# Fitting a minibinder to a Thermoprotei nucleotidyl transferase domain

The target is a polymerase nucleotidyl transferase domain-containing protein from Thermoprotei, possibly just one domain of it. Its site is a helix and the loops at either end.

Target sequence: MLRDWTKYAEAIARAVRELLPEARIYVFGSVVTGKAVGSSDVDILVVTRELPRLHLERARIKALVEERCGLPHYHPFEIHLVTPDEAEPFLRRGKVVELLI

The starting design is a helical minibinder of 93 residues: RKSIAELIDQLDELLENFREKDDEETDEEVMKEAVKIFEEIAEQADEGDEVAEDVRFFRRAAKSEDASPEDILRVLIRFVLRVRRKEDDANDR

Predicted structure:
């Protein structure tokens, strides 16, 4: 799964887009820098203006994405739901790659 | 005493009904009730039940670390979605 992370990240992005059509999706962390190891996470940043306030709604979005992609219970993908304002420090600070799906 | 199937229906309904509320107490109240229902499912699940493997996994995920309320809710929602998928697969075959 980590070796083929690009395939899974694209599937996650497509599932996210079905639920949050205006969202922008980025990947960051060691997989982008080429320093990933077997225990590394793949960080997916989902930037949306339509972010629910309740953690239950956010949990539902993540659960639906993971289930639609057929992710096992143990997987390396960490999905972060943020607003544009919350995303700004991440996008300014380091290496991110936008998934244009 | 409710059956496992009835408890799963109850959990599913609880997690779905949060859409009708939009306040901070709803998150914590829903989480506490969802965990309570899940623990009843876990108490009744036998090694032979179809849900037993999922119960063992989700119970560990919910308890083994300092999980956030969002993580706990995500895990419980995945549990329900997985059970529903298995039901759909059985009916299609």
């Amino acid at each position: 799964m980590l070796r083929d992370w690009t395939k899974y990240a694209e599937a996650i992005a497509r599932a996210v887009r079905e639920l949050l059509p205006e969202a922008r999706i980025y990947v960051f962390g060691s997989v982008v820098t080429g320093k990933a190891v077997g225990s590394s996470d793949v960080d997916i940043l989902v930037v949306t203006r339509e972010l629910p306030r309740l953690h239950l709604e956010r949990a539902r979005i993540k659960a639906l994405v993971e289930e639609r992609c057929g992710l096992p219970h143990y997987h390396p993908f960490e999905i972060h739901l943020v607003t544009p304002d919350e995303a700004e420090p991440f996008l300014r600070r380091g290496k991110v790659v936008e998934l244009l799906i | 005493r409710k059956s496992i199937a009835e408890l799963i229906d109850q959990l599913d309904e609880l997690l779905e009904n949060f859409r009708e509320k939009d306040d901070e107490e709803t998150d914590e109240e829903v989480m506490k009730e969802a965990v309570k229902i899940f623990e009843e499912i876990a108490e009744q699940a036998d090694e032979g039940d179809e849900v037993a493997e999922d119960v063992r996994f989700f119970r560990r995920a919910a308890k083994s670390e300092d999980a956030s309320p969002e993580d706990i809710l995500r895990v419980l929602i995945r549990f329900v979605l997985r059970v529903r998928r298995k039901e759909d697969d059985a009916n299609d075959r």

All structures and outcomes here come from computation, not experiment. Each candidate makes replacements in the working design, the best binder so far, and is compared with it.

## Around the target's His55 and Leu56

Leu73, on binder helix 4, rests against the target's Leu56. Does phenylalanine in place of Leu73 give better predicted affinity than the starting design has?

Yes, better predicted affinity. The ring keeps the target's Leu56 and also reaches His55, while the binder's Pro69 and Ile77 gain contacts with that pair and its Glu70 loses a hydrogen bond to His55. The larger nonpolar side chain probably covers this patch more fully. Phe73 enters the working design.

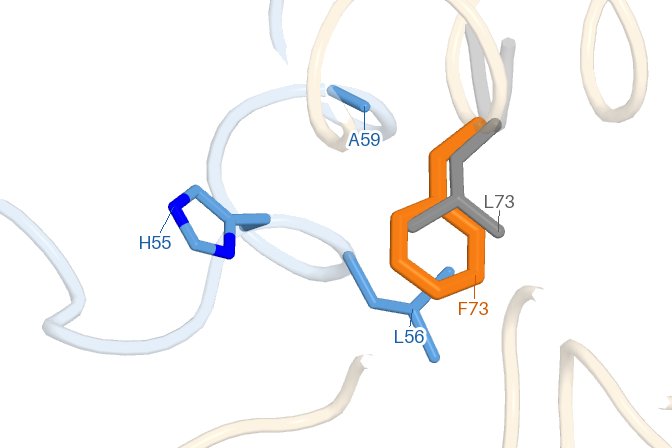
Phenylalanine (orange) in place of Leu73 (gray), with the target's His55, Leu56 and Ala59 (blue). Throughout, dashed lines are the polar contacts of just the one model drawn; the description keeps to bonds found in a majority of the models.

The binder's Leu15 makes a backbone hydrogen bond to the target's Arg60, and its Phe58 touches the target's His73. Do proline in place of Leu15 and leucine in place of Phe58 push predicted affinity up or down?

Far down. Pro15 meets the target's Leu56 but loses the hydrogen bond, and Leu58 finds no lasting contact. Proline may distort helix 1, though the two effects cannot be separated here.

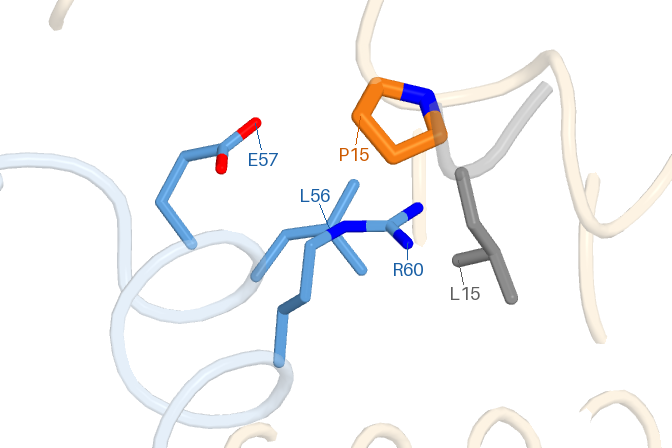
Proline in place of Leu15, old binder overlaid on the new pose, with the target's Leu56, Glu57 and Arg60.

The binder's Phe73 covers the target's His55 and Leu56. What happens to predicted binding with valine in place of Phe73?

It likely goes down. Valine reaches only Leu56, and the binder's Asp27 loses its hydrogen bonds to the backbone of both target residues. Nonpolar character alone seems insufficient without the ring's reach.

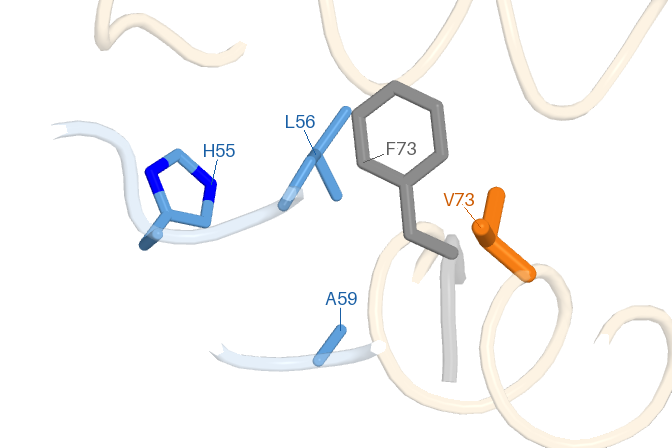
Valine in place of Phe73, with the target's His55, Leu56 and Ala59.

At the same contact with the target's His55 and Leu56, does glutamate in place of Phe73 improve on the working design's predicted affinity?

No, predicted affinity is far poorer. No reliable bound arrangement emerges, so there are no contacts to read. Burying a charge against leucine is probably costly.

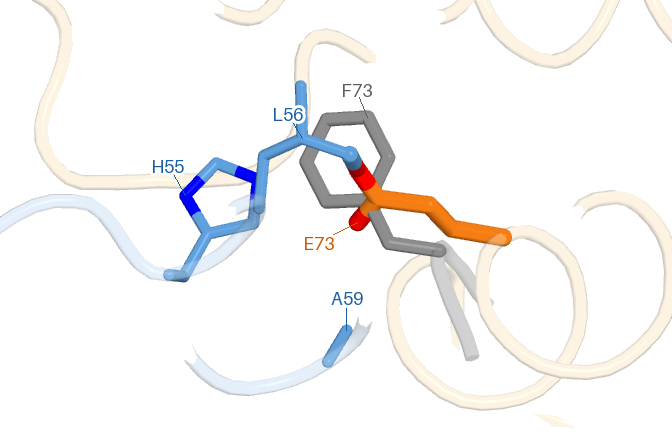
Glutamate in place of Phe73, with the target's His55, Leu56 and Ala59.

## The target's His73 and Tyr74 loop

Phe57, on binder helix 3, lies against the target's His73 and Tyr74, while the binder's Leu15 backbone bonds to the target's Arg60. Which way do lysine in place of Leu15 and tryptophan in place of Phe57 move predicted affinity?

Sharply down. Trp57 keeps both partners, but Lys15 loses the hydrogen bond, touches the target's Leu56 and brings positive charge near its Arg60. Repulsion is a plausible cause, although tryptophan's bulk may contribute.

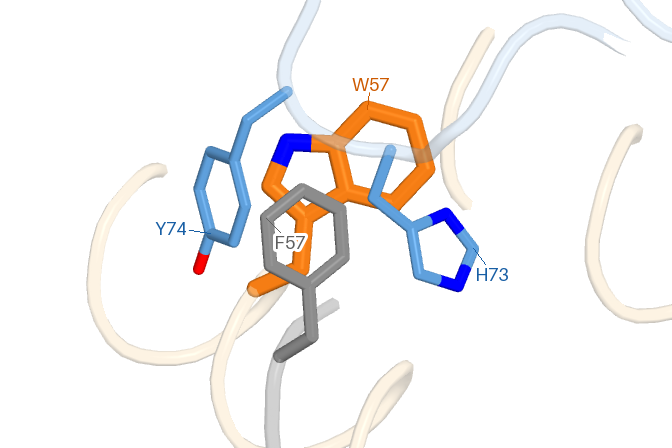
Tryptophan in place of Phe57, with the target's His73 and Tyr74.

The binder's Arg82 touches the target's Glu67 and His73, and its Phe57 touches His73 and Tyr74. What becomes of predicted binding with glutamate in place of Phe57 and lysine in place of Arg82?

It likely stays put. Glu57 only grazes the target's loop, and Lys82 only grazes Glu67. The thinner contacts do not explain the unchanged result, and the working design stands.

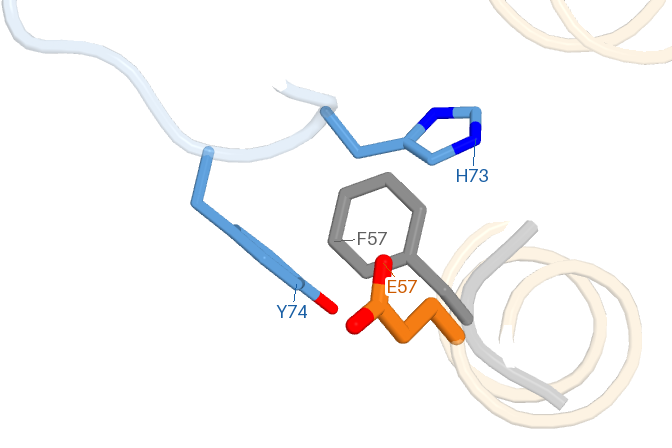
Glutamate in place of Phe57, with the target's His73 and Tyr74.

## Along the target's helix

Leu81, on binder helix 4, sits against the target's Ala63, Leu64 and Glu67. Does methionine in place of Leu81 give better predicted affinity than the working design has?

No, about equal predicted affinity. Methionine meets the same residues and, being similar in size and nonpolar character, probably does the same job. Leu81 stays.

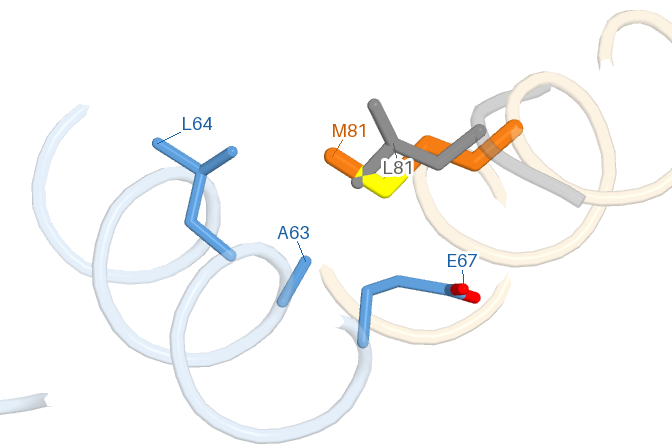
Methionine in place of Leu81, with the target's Ala63, Leu64 and Glu67.

The binder's Glu70 touches the target's Arg58 and Ala59 and forms a salt bridge with Lys62. The binder's Arg74 lies along the target's Ala59, Lys62 and Ala63 and pairs with Glu66. Would you expect leucine in place of Glu70 and tryptophan in place of Arg74 to raise or lower affinity?

The prediction is far lower, with no dependable placement of the binder. Neither new side chain can form a salt bridge, which probably matters on this charged stretch, but their separate shares are unknown.

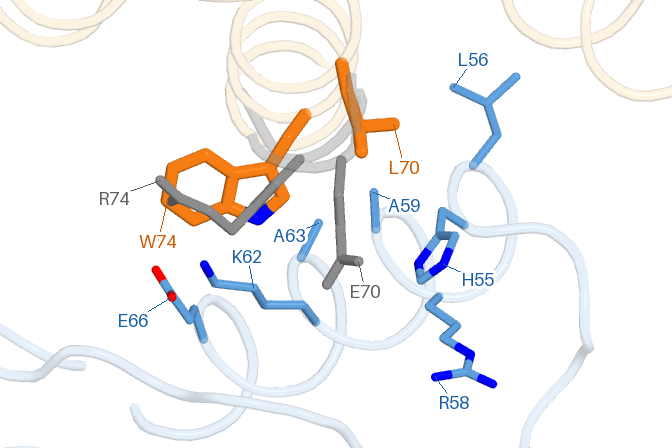
Leucine in place of Glu70 and tryptophan in place of Arg74, with target residues including Arg58, Ala59, Lys62 and Glu66.

The binder's Glu70 pairs with the target's Lys62. What happens to predicted binding with asparagine in place of Glu70 alone?

It likely goes far down. Shorter and neutral, asparagine loses the salt bridge and merely brushes the target's His55 and Ala59. The binder's Pro69 also loses contact with His55. Polarity alone seems no substitute for glutamate's charge and length.

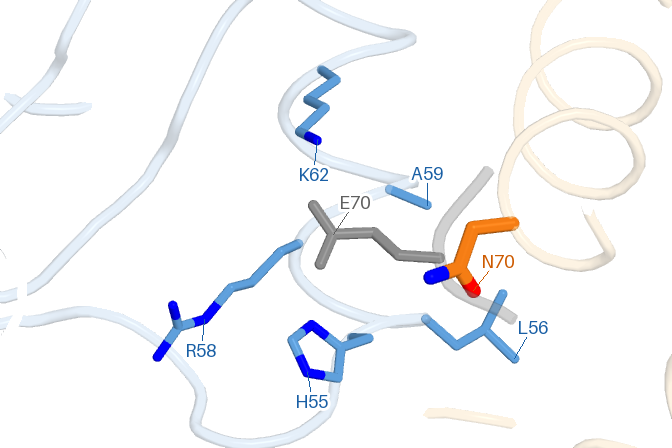
Asparagine in place of Glu70, with target residues including His55, Ala59 and Lys62.

The binder's Phe58 touches the target's His73, and its Leu81 meets the target's Ala63, Leu64 and Glu67. Do alanine in place of Phe58 and phenylalanine in place of Leu81 give better predicted affinity?

Yes, better predicted affinity. Ala58 has no stable target contact, Phe81 keeps leucine's partners, and the binder's Glu20 gains a backbone hydrogen bond to the target's Glu57. The ring may fill its patch better, or alanine may relieve crowding, and neither can be credited alone. Both enter the working design.

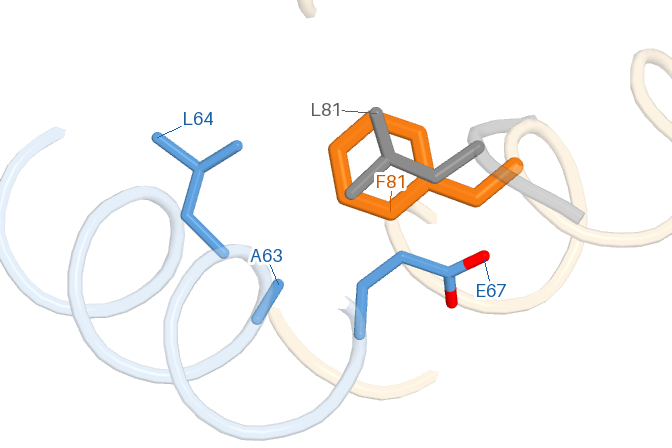
Phenylalanine in place of Leu81, with the target's Ala63, Leu64 and Glu67.

## The flanks and centre of the interface

The binder's Phe57 still meets the target's His73 and Tyr74, while its Ser64 has no steady partner. Do glutamate in place of Phe57 and aspartate in place of Ser64 send predicted affinity up or down?

Down. Glu57 keeps the target's His73 but loses Tyr74, and Asp64 stays clear. Since Glu57 was tolerated earlier alongside Lys82, either its cost depends on its neighbours or Asp64 acts indirectly.

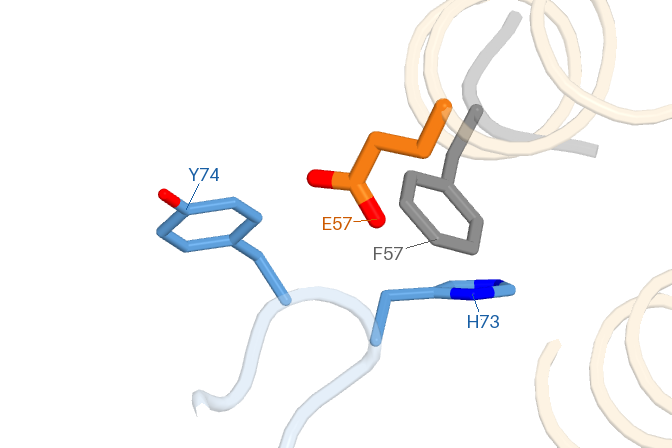
Glutamate in place of Phe57, with the target's His73 and Tyr74.

The binder's Arg19 skims the target's Glu57, and its Phe57 rests on the target's His73 and Tyr74. What happens to predicted binding with aspartate in place of Arg19 and glutamate in place of Phe57?

It likely goes down. Asp19 gains a salt bridge to the target's Arg60 but sits near the like-charged Glu57 of the target. The binder's new Glu57 again misses Tyr74, hinting that the ring matters in this working design.

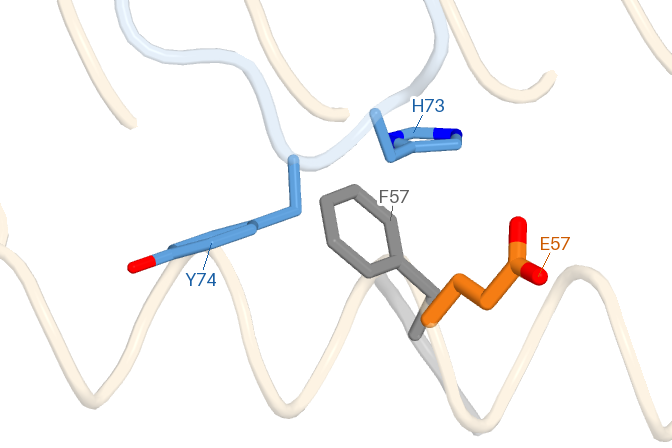
Glutamate in place of Phe57, with the target's His73 and Tyr74.

The binder's Ile77 nestles against the target's Ala59, Arg60 and Ala63, while its Asn91 makes no regular contact. Do leucine in place of Ile77 and alanine in place of Asn91 improve predicted affinity?

No, predicted affinity is much poorer. Leu77 loses the target's Ala59, and the binder's Phe18 and Asp27 lose the target's Leu54. With Ala91 still off the interface, leucine's different branching is the likelier cause, though it is not tested alone.

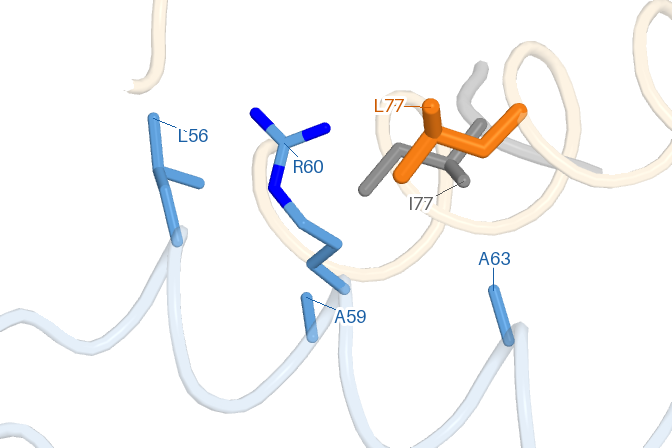
Leucine in place of Ile77, with the target's Leu56, Ala59, Arg60 and Ala63.

Asp54, on binder helix 3, hydrogen-bonds to the target's His73. Does histidine in place of Asp54 push predicted affinity up or down?

Down. Histidine holds no lasting contact with the target, suggesting that the small carboxylate is better placed to bond with His73.

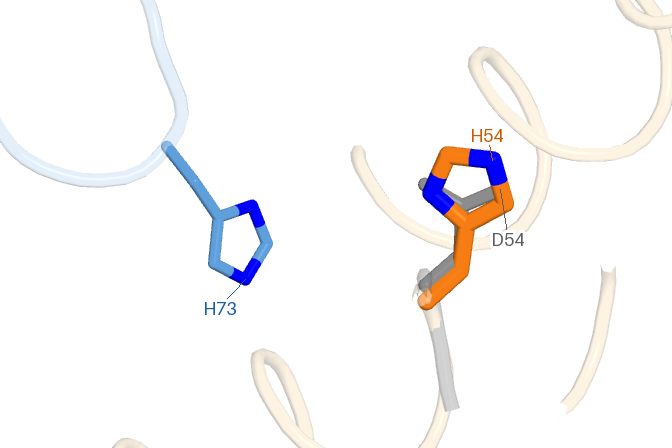
Histidine in place of Asp54, with the target's His73.

Asp22, in a binder loop, has no persistent target contact in the working design. What happens to predicted binding with valine in place of Asp22?

It likely goes down. Valine gains contact with the target's Leu54, but the binder's Glu20 loses its backbone bond to the target's Glu57. Contacts are also gained elsewhere, so the cause is unclear, though valine may reshape the loop.

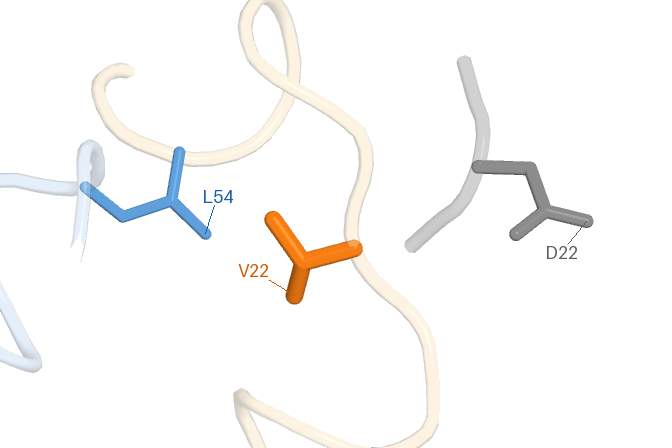
Valine in place of Asp22, old binder overlaid on the new pose, with the target's Leu54.

The binder's Arg19 lightly touches the target's Glu57, and its Glu28 has no steady partner. Do aspartate in place of Arg19 and arginine in place of Glu28 give better predicted affinity?

No, about equal predicted affinity. Neither new residue engages the target, and packing gained nearby may offset lost backbone bonds. Asp19 is tolerated here, which points tentatively to the binder's Glu57 as the trouble in their earlier pairing. The working design stands.

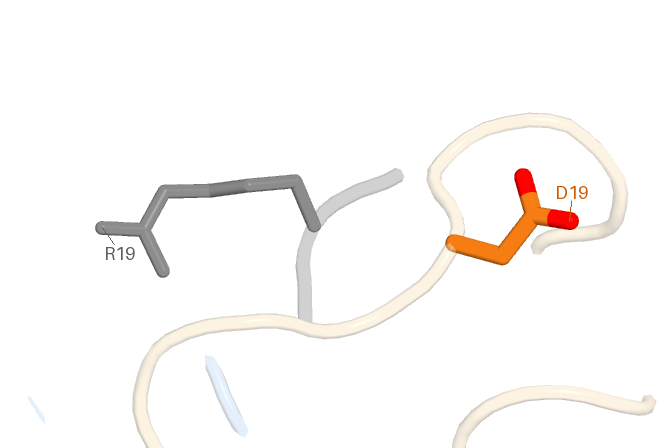
Aspartate in place of Arg19, old binder overlaid on the new pose, with no target residue close enough to draw.

## What this target wants

The best design carries Phe73, Ala58 and Phe81, and is predicted to bind better than the start: RKSIAELIDQLDELLENFREKDDEETDEEVMKEAVKIFEEIAEQADEGDEVAEDVRFARRAAKSEDASPEDIFRVLIRFVFRVRRKEDDANDR

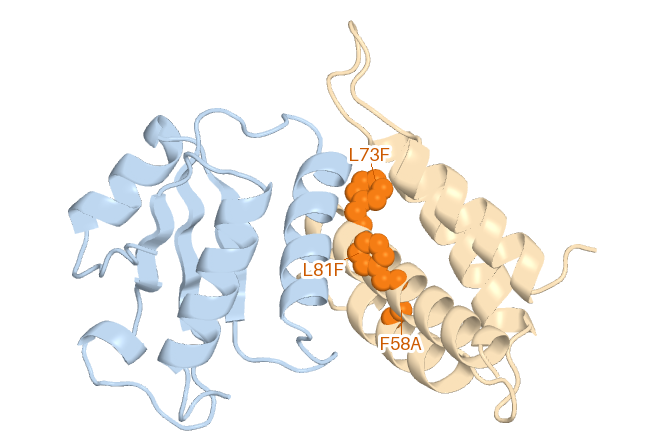
The final complex, target pale blue and binder pale orange, with side chains that differ from the start as orange spheres.

The predictions favor an interface carried by binder helix 4. Position 73 does best with an aromatic ring across the target's His55 and Leu56, and position 70 with glutamate reaching Lys62. Ile77 appears to suit the surface between the target's Ala59 and Ala63. Position 81 takes a sizeable nonpolar side chain, with phenylalanine favored in combination with Ala58. The binder's Arg74, Arg78 and Arg85 pair with the target's Glu66 or Glu67, though none is tested alone.

On the flanks, the predictions favor the binder's Asp54 and, less firmly, Phe57 against the target's His73 and Tyr74 loop. They disfavor valine or glutamate at binder position 73, loss of the acid at 54 or 70, and valine at 22. Proline or lysine at 15 and leucine at 77 also look worth avoiding, on the evidence of paired replacements only.